A histidine on a target helix sat at the centre of this site, between nonpolar side chains and a strand whose backbone was open to hydrogen bonding. The target was an acylphosphatase from Cytophagales, and the starting design was a helical minibinder of 64 residues.

Target sequence: MHTNKKHYKISVIGKVQGVGYRAFAKNIADKLGVKGFVKNEHDGTVYMEAEAPQVTVEKFLLECHKGPQLSKVDHMDIIQVPVTDFTDFNIQTH

Starting binder sequence: MSERNRLMNEFYHFARELGAEDKILEFIRALFGGDRDPLEVLAEKAARSPVFRAFLERVRRARQ

The predicted pose of the binder on its target:
Amino acid sequence: MHTNKKHYKISVIGKVQGVGYRAFAKNIADKLGVKGFVKNEHDGTVYMEAEAPQVTVEKFLLECHKGPQLSKVDHMDIIQVPVTDFTDFNIQTH
Amino acid sequence: MSERNRLMNEFYHFARELGAEDKILEFIRALFGGDRDPLEVLAEKAARSPVFRAFLERVRRARQ
């Protein structure tokens, strides 16, 4: 493998549901070329998986910590996992 | 929560309080761009930057 693609599981904790977070994450991911998905969890967190070259995913992490205007991100839990070769970035509902 | 995640989250809030948001991406890259000990990364940054030095002092104080 000659790419530096990375895959992260990301949980976002704070005032992050009902504030446009998933649409925000989708827009940033599409702009940057990040693949994966975003969904709301029943515990009030937002869960994402993000797959992109390391330099790109670092920018994604920064934007996700900022969040959209109405959000308040208290922290993110980030775990690196093996690449699974996502082909797009989707908002999931379940 | 890993030490890397804890420092990244704490620094994000610290840097925003100081208006030093330009340092946040720098720190994310240092923490996630390799397999280095997060506290060693912070200590090296602190040796060369007043912002990171102030953050290291906050981290030390919070862990007393």

All structures and effects described here came from computation, not from experiment.

The binder's first helix lay against that histidine, His65, and the target strand from Asp74 to Ile78. Its second helix covered the target's Glu58 and Leu62 and reached Tyr8. Each trial altered the current lead, the best binder design up to that point.

## Trial 1: S2N/G34S/K45A

The binder's loop residues Ser2 and Gly34, and Lys45 in its third helix, had no lasting contact with the target. The predicted effect of S2N/G34S/K45A on binding, judged against the starting design, was an improvement, and the variant became the current lead. Only Asn2 reached the target, grazing Ile78, which was too little to explain the gain or credit any one replacement.

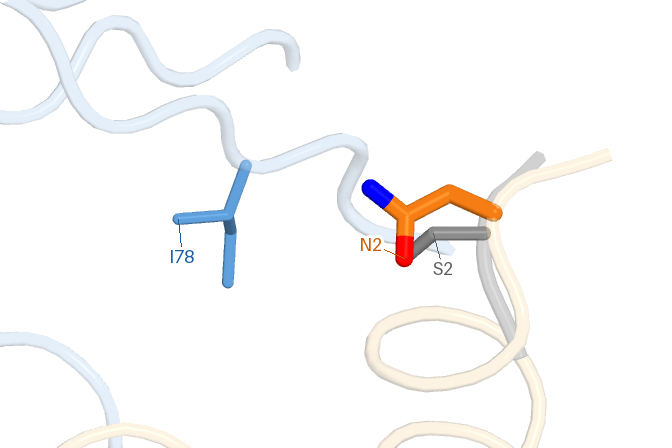
S2N near target Ile78, with the old side chain gray, the new one orange and target residues blue. The close-ups each come from a single predicted structure, whose polar contacts are dashed; the text goes by what most predictions agree on, which may be fewer bonds.

## Trial 2: N5I

Asn5, in the binder's first helix, rested against target Asp77 and Ile78 and hydrogen-bonded to the Ile78 backbone. N5I, applied to the current lead, yielded a far looser predicted binder and was discarded. The variant could not be placed reliably on the target. Isoleucine's side chain cannot hydrogen-bond, so it probably left the strand backbone without a partner.

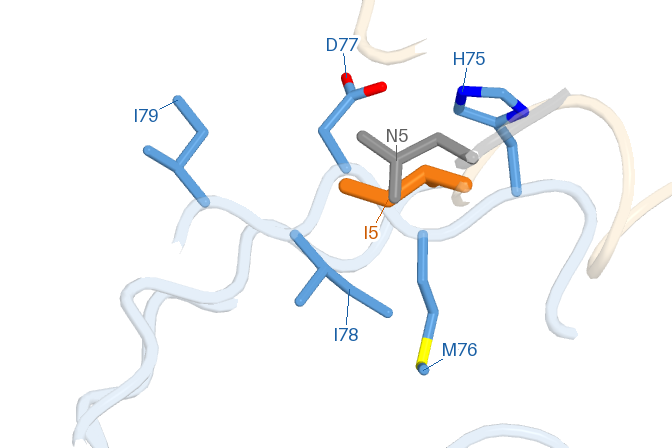
N5I, overlaid on the earlier pose, with the target strand from His75 to Ile79.

## Trial 3: K23L/L56R

Neither Lys23 in the binder's second helix nor Leu56 in its fourth touched the target consistently. Basically, K23L/L56R pushed predicted binding upward, and both replacements were kept. The new residues also stayed clear of the target, so contacts did not explain the result.

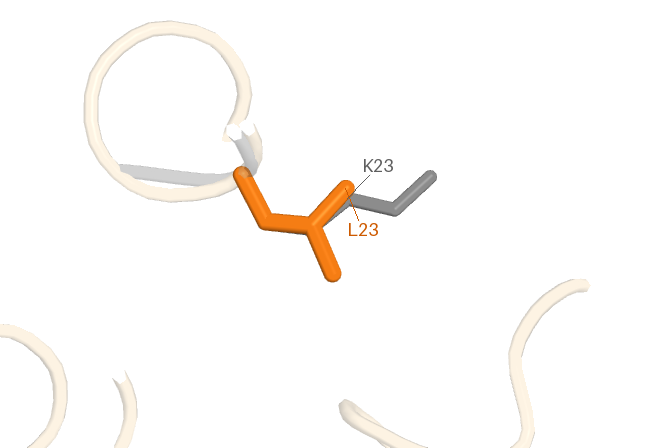
K23L, with no target residue near enough to draw.

## Trial 4: N9M/Y12Q/F32I

Binder Asn9 hydrogen-bonded to the target's His65 and Met76 backbone and touched His75, while binder Tyr12 lay against His65 and Lys66. Phe32, in the binder's second helix, contacted target Tyr8 and Ile78 and made a backbone hydrogen bond to Gln54. By the model's reckoning, the N9M/Y12Q/F32I variant was a much weaker binder than the current lead, and it was dropped. No dependable complex emerged. Losing a polar side chain and two aromatic rings may have removed several supports at once.

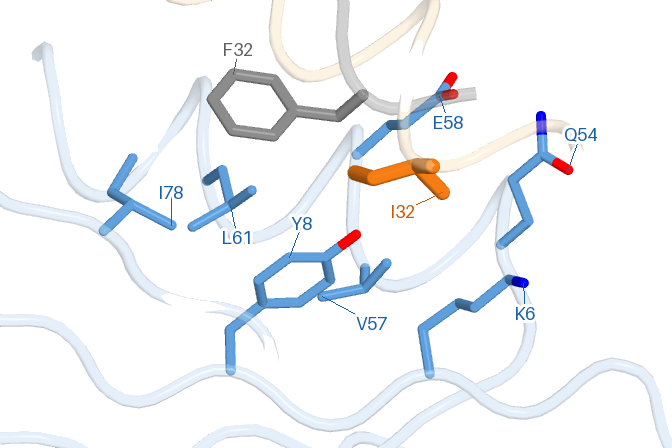
F32I among target Tyr8, Gln54, Leu61 and Ile78.

## Trial 5: R29K

Arg29, in the binder's second helix, lay against target Glu58 and formed a salt bridge with it, close to the like charge of target Lys59. Modelled binding after R29K deteriorated, so arginine stayed. Lysine kept both the packing and the salt bridge, leaving the loss without a clear explanation. Arginine's broad, flat end group may simply have fitted the glutamate better.

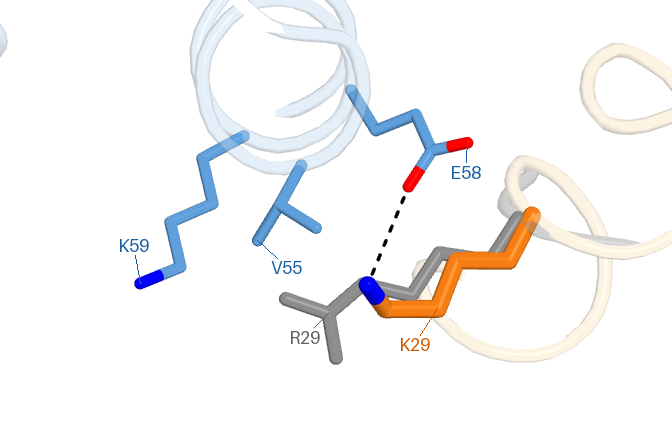
R29K with target Val55, Glu58 and Lys59.

## Trial 6: Y12R

The ring of binder Tyr12 covered target His65 and Lys66. Y12R gave what was likely a far poorer binder than the current lead, and was set aside. Its position on the target was uncertain. Arginine presumably gave up aromatic packing on the histidine while bringing positive charge toward the lysine.

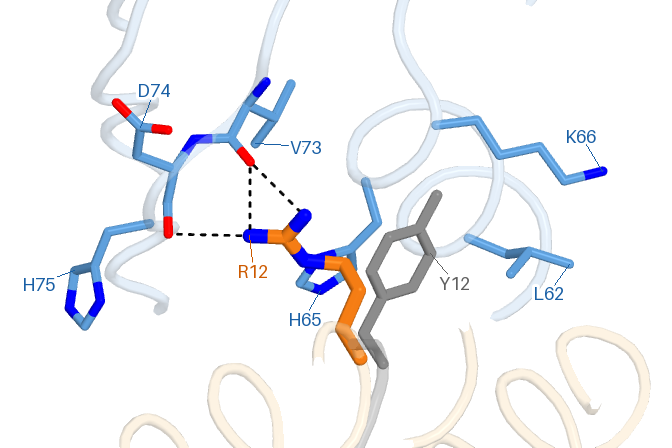
Y12R with target Leu62, His65 and Lys66.

## Trial 7: N9F/Y12M

Binder Asn9 linked target His65 to the Met76 backbone, and Tyr12, a helical turn along, covered His65 and Lys66. The computed effect of N9F/Y12M on binding was a large reduction, and the current lead stood. No reliable arrangement was found. Phenylalanine, like methionine earlier, was probably too bulky and nonpolar for position 9, although both trials also removed Tyr12.

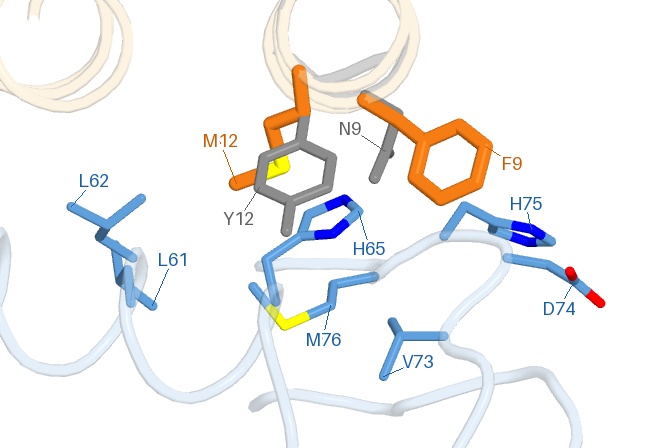
N9F/Y12M, overlaid on the earlier pose, with target Leu62, His65, His75 and Met76.

## Trial 8: N9S

Here binder Asn9, hydrogen-bonded to target His65 and the Met76 backbone, was replaced alone. N9S yielded a tighter predicted binder and entered the current lead.

Serine preserved those bonds and the His75 contact, and also nestled against His65. Nearby, binder Tyr12 gained contact with target Leu62, binder His13 met His65, and binder Met8 shifted from His65 to target Leu61. The shorter side chain may have let the helix settle closer without sacrificing its polar partners.

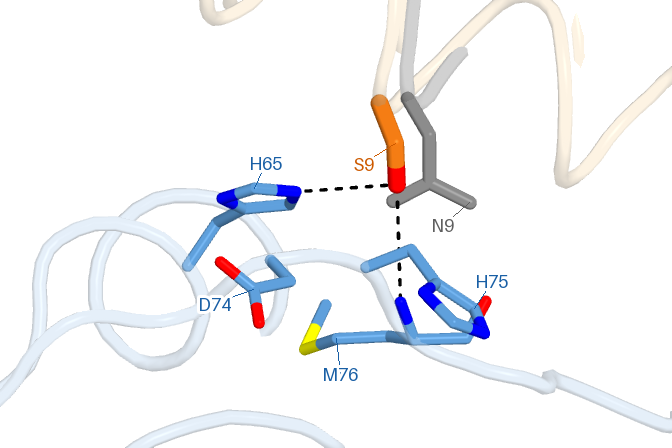
N9S with target His65, Asp74, His75 and Met76.

## Trial 9: M8F/R29Q/F32L

Binder Met8 and Phe32 shared target Leu61 and Ile78, the methionine also touching Met76 and the ring Tyr8. Binder Arg29 leaned on Glu58, at this stage without a salt bridge. M8F/R29Q/F32L pushed expected binding sharply downward and was rejected. The variant had no well-defined placement. Enlarging one nonpolar side chain and shrinking another may have spoiled their shared fit, but the loss of arginine could also have mattered.

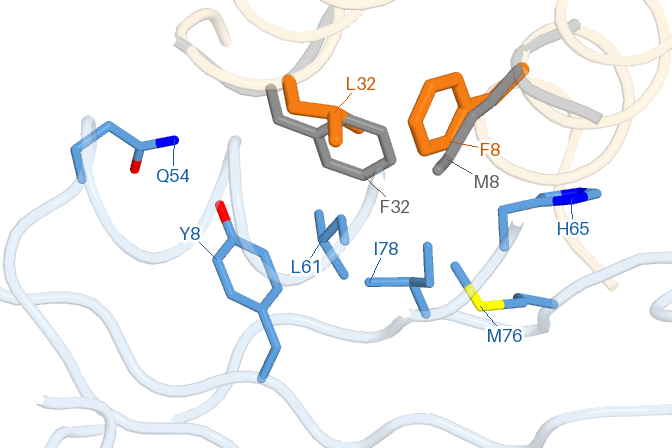
M8F/F32L, overlaid on the earlier pose, with target Tyr8, Leu61, Met76 and Ile78.

## Trial 10: R48K

Arg48, in the binder's third helix, lay outside the interface. By the model's reckoning, the R48K variant was about as good a binder as the current lead, which remained unchanged. Lysine made no steady target contact either, and conserving the charge probably disturbed little.

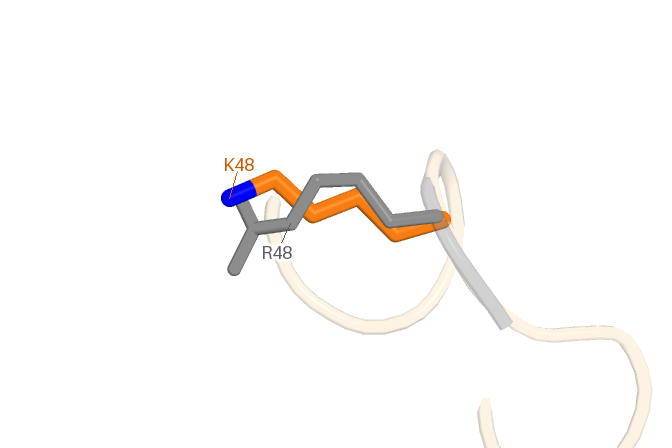
R48K, with no target residue within drawing range.

## Trial 11: F32Q

Binder Phe32 sat among target Tyr8, Leu61 and Ile78. Predicted binding after F32Q deteriorated greatly, and phenylalanine was retained. The binder docked differently, with Gln32 against target His65, His75 and Met76 and hydrogen-bonded to the Met76 backbone. This suggested that the ring had anchored the binder on a nonpolar patch ill suited to an amide.

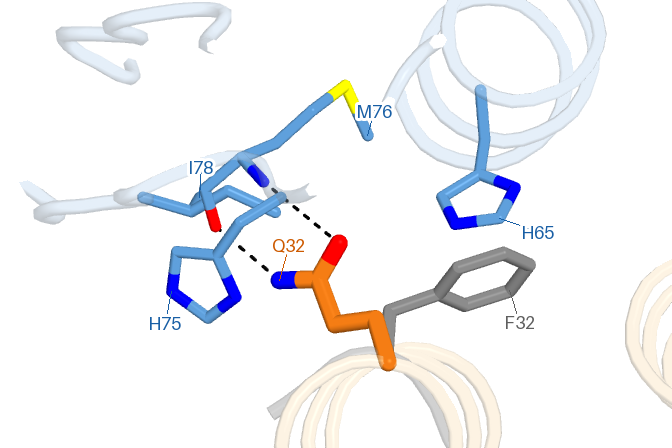
F32Q, with the old binder overlaid on the variant's pose, beside target His65, His75, Met76 and Ile78.

## Trial 12: R36E/A62R

The binder's loop residue Arg36 and fourth-helix Ala62 had no regular target partners. R36E/A62R likely made a poorer binder than the current lead and was not adopted. Neither new residue engaged the target, so the contacts offered no reason for the decline.

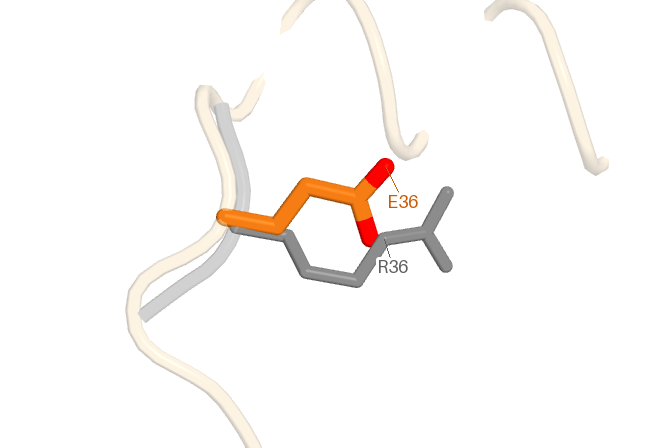
R36E, with no target residue close enough to show.

## Trial 13: L25I/F32Y

Binder Leu25 lay along target Glu58 and Lys59, and binder Phe32 against Tyr8, Leu61 and Ile78. The predicted effect of L25I/F32Y on binding, judged against the current lead, was a large reduction, and neither replacement was kept.

Ile25 touched target Leu62 instead. Tyr32 kept Tyr8 and Ile78 but lost Leu61, and its backbone hydrogen bond moved from Gln54 to Tyr8. In the binder's first helix, Met8 lost Leu61 and Met76, and Ser9 lost its bond to His65. The added hydroxyl, the altered branching or both apparently disturbed the seating of both helices.

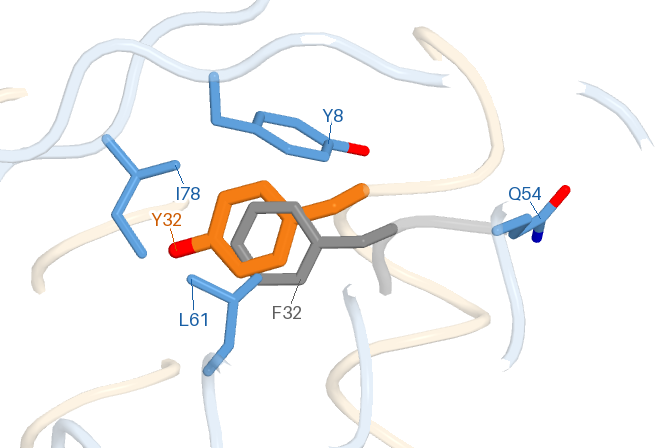
F32Y with target Tyr8, Gln54, Leu61 and Ile78.

## Trial 14: R29N

Binder Arg29 still rested on target Glu58. R29N yielded a far looser binder in the calculation and was discarded. The binder took up another position, where Asn29 only brushed target Ile78. Asparagine lacks both the reach and the charge that lysine had preserved, which might explain the heavier penalty.

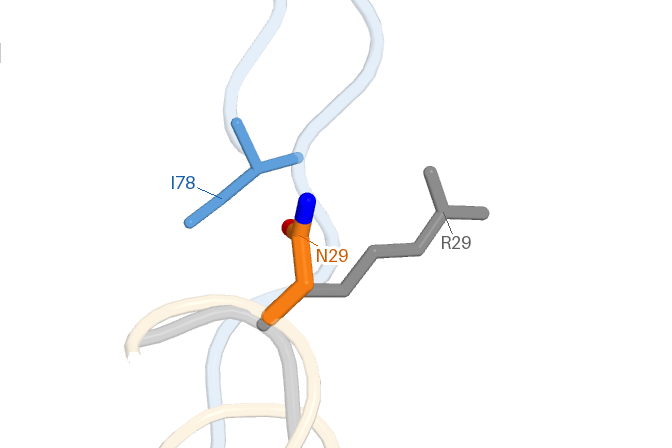
R29N, with the old binder overlaid on the variant's pose, near target Ile78.

## Trial 15: N5S

Binder Asn5 touched target Asp77 and Ile78 and bonded to the Ile78 backbone. Basically, N5S pushed modelled binding upward, and it joined the current lead.

Ser5 no longer packed against Ile78 but kept the hydrogen bond and the Asp77 contact. Binder Asn2 gained its own bond to the Ile78 backbone, and binder Met8 regained target His65. Taken with N5I, this suggested that a compact hydrogen-bonding group mattered more here than nonpolar bulk.

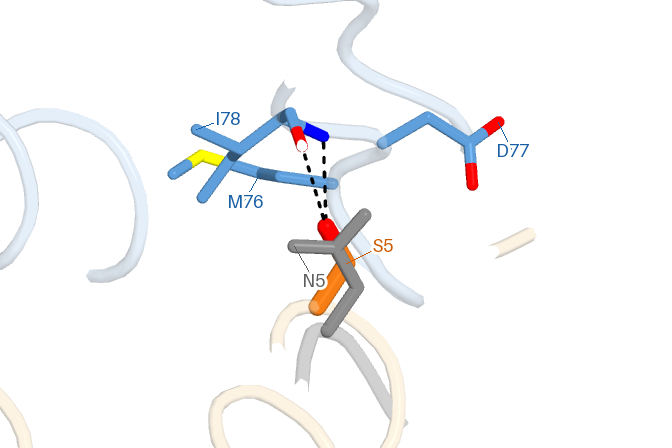
N5S with target Met76, Asp77 and Ile78.

## Trial 16: I28V/R29F

Binder Ile28 contacted target Glu58 and Leu62, and binder Arg29 again formed its salt bridge with Glu58. By the model's reckoning, the I28V/R29F variant was a weaker binder than the current lead, and it was dropped.

Val28 touched only Glu58, while Phe29 spread across target Val55, Glu58 and Lys59. Binder Phe32 also reached Glu58, and binder Gly33 gained backbone hydrogen bonds to Gln54 and Glu58. These additions apparently did not repay the losses, which included the salt bridge and the contacts of binder Met8 with Ile78 and Leu25 with Glu58.

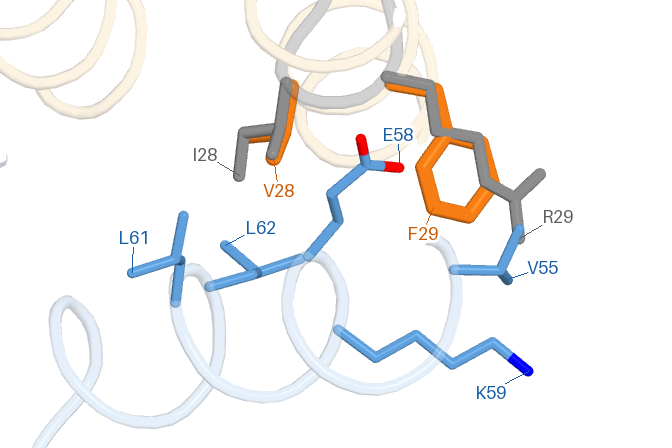
I28V/R29F with target Val55, Glu58, Lys59 and Leu62.

## Trial 17: I28E/R29Q/F32S

Binder Ile28 and Arg29 met target Glu58, while binder Phe32 covered Tyr8, Leu61 and Ile78. Computed binding after I28E/R29Q/F32S deteriorated severely, leaving the current lead in place. No trustworthy complex was obtained. Lost nonpolar packing, a lost salt bridge and new negative charge near Glu58 could each have contributed.

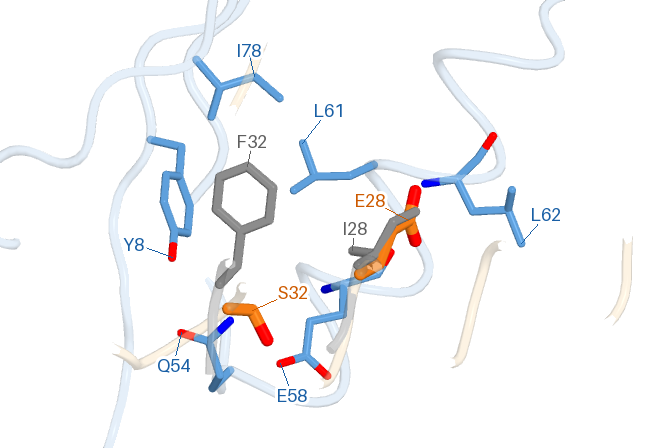
I28E/F32S, overlaid on the earlier pose, with target Tyr8, Glu58, Leu61, Leu62 and Ile78.

## The design and the site

The best design came from trial 15 and carried S2N/N5S/N9S/K23L/G34S/K45A/L56R. It was predicted to bind far better than the starting design, with a confidently modelled interface.

Final binder sequence: MNERSRLMSEFYHFARELGAEDLILEFIRALFGSDRDPLEVLAEAAARSPVFRAFRERVRRARQ

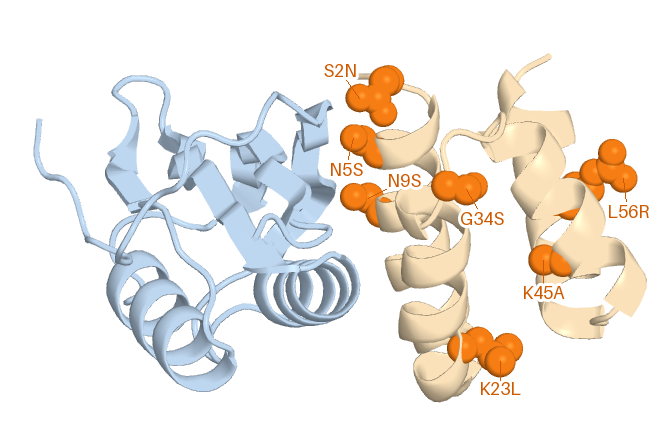
The final complex, with the target pale blue, the binder pale orange and side chains differing from the start as orange spheres.

Along the target strand, the predictions favored small hydrogen-bonding side chains at binder positions 5 and 9, where serines reached the Ile78 and Met76 backbones. Around target His65 they favored keeping the aromatic Tyr12, flanked by binder Met8 and His13, neither of which was tested alone. On the binder's second helix they favored phenylalanine at 32 for the patch of Tyr8, Leu61 and Ile78, and arginine at 29 for Glu58. Binder Ile24, Leu25 and Ile28 supplied aliphatic packing on the target helix, though their separate roles were not established.

The predictions argued against bulky nonpolar residues facing the strand backbone, arginine at 12, polar residues at 32, and shorter or uncharged residues at 29.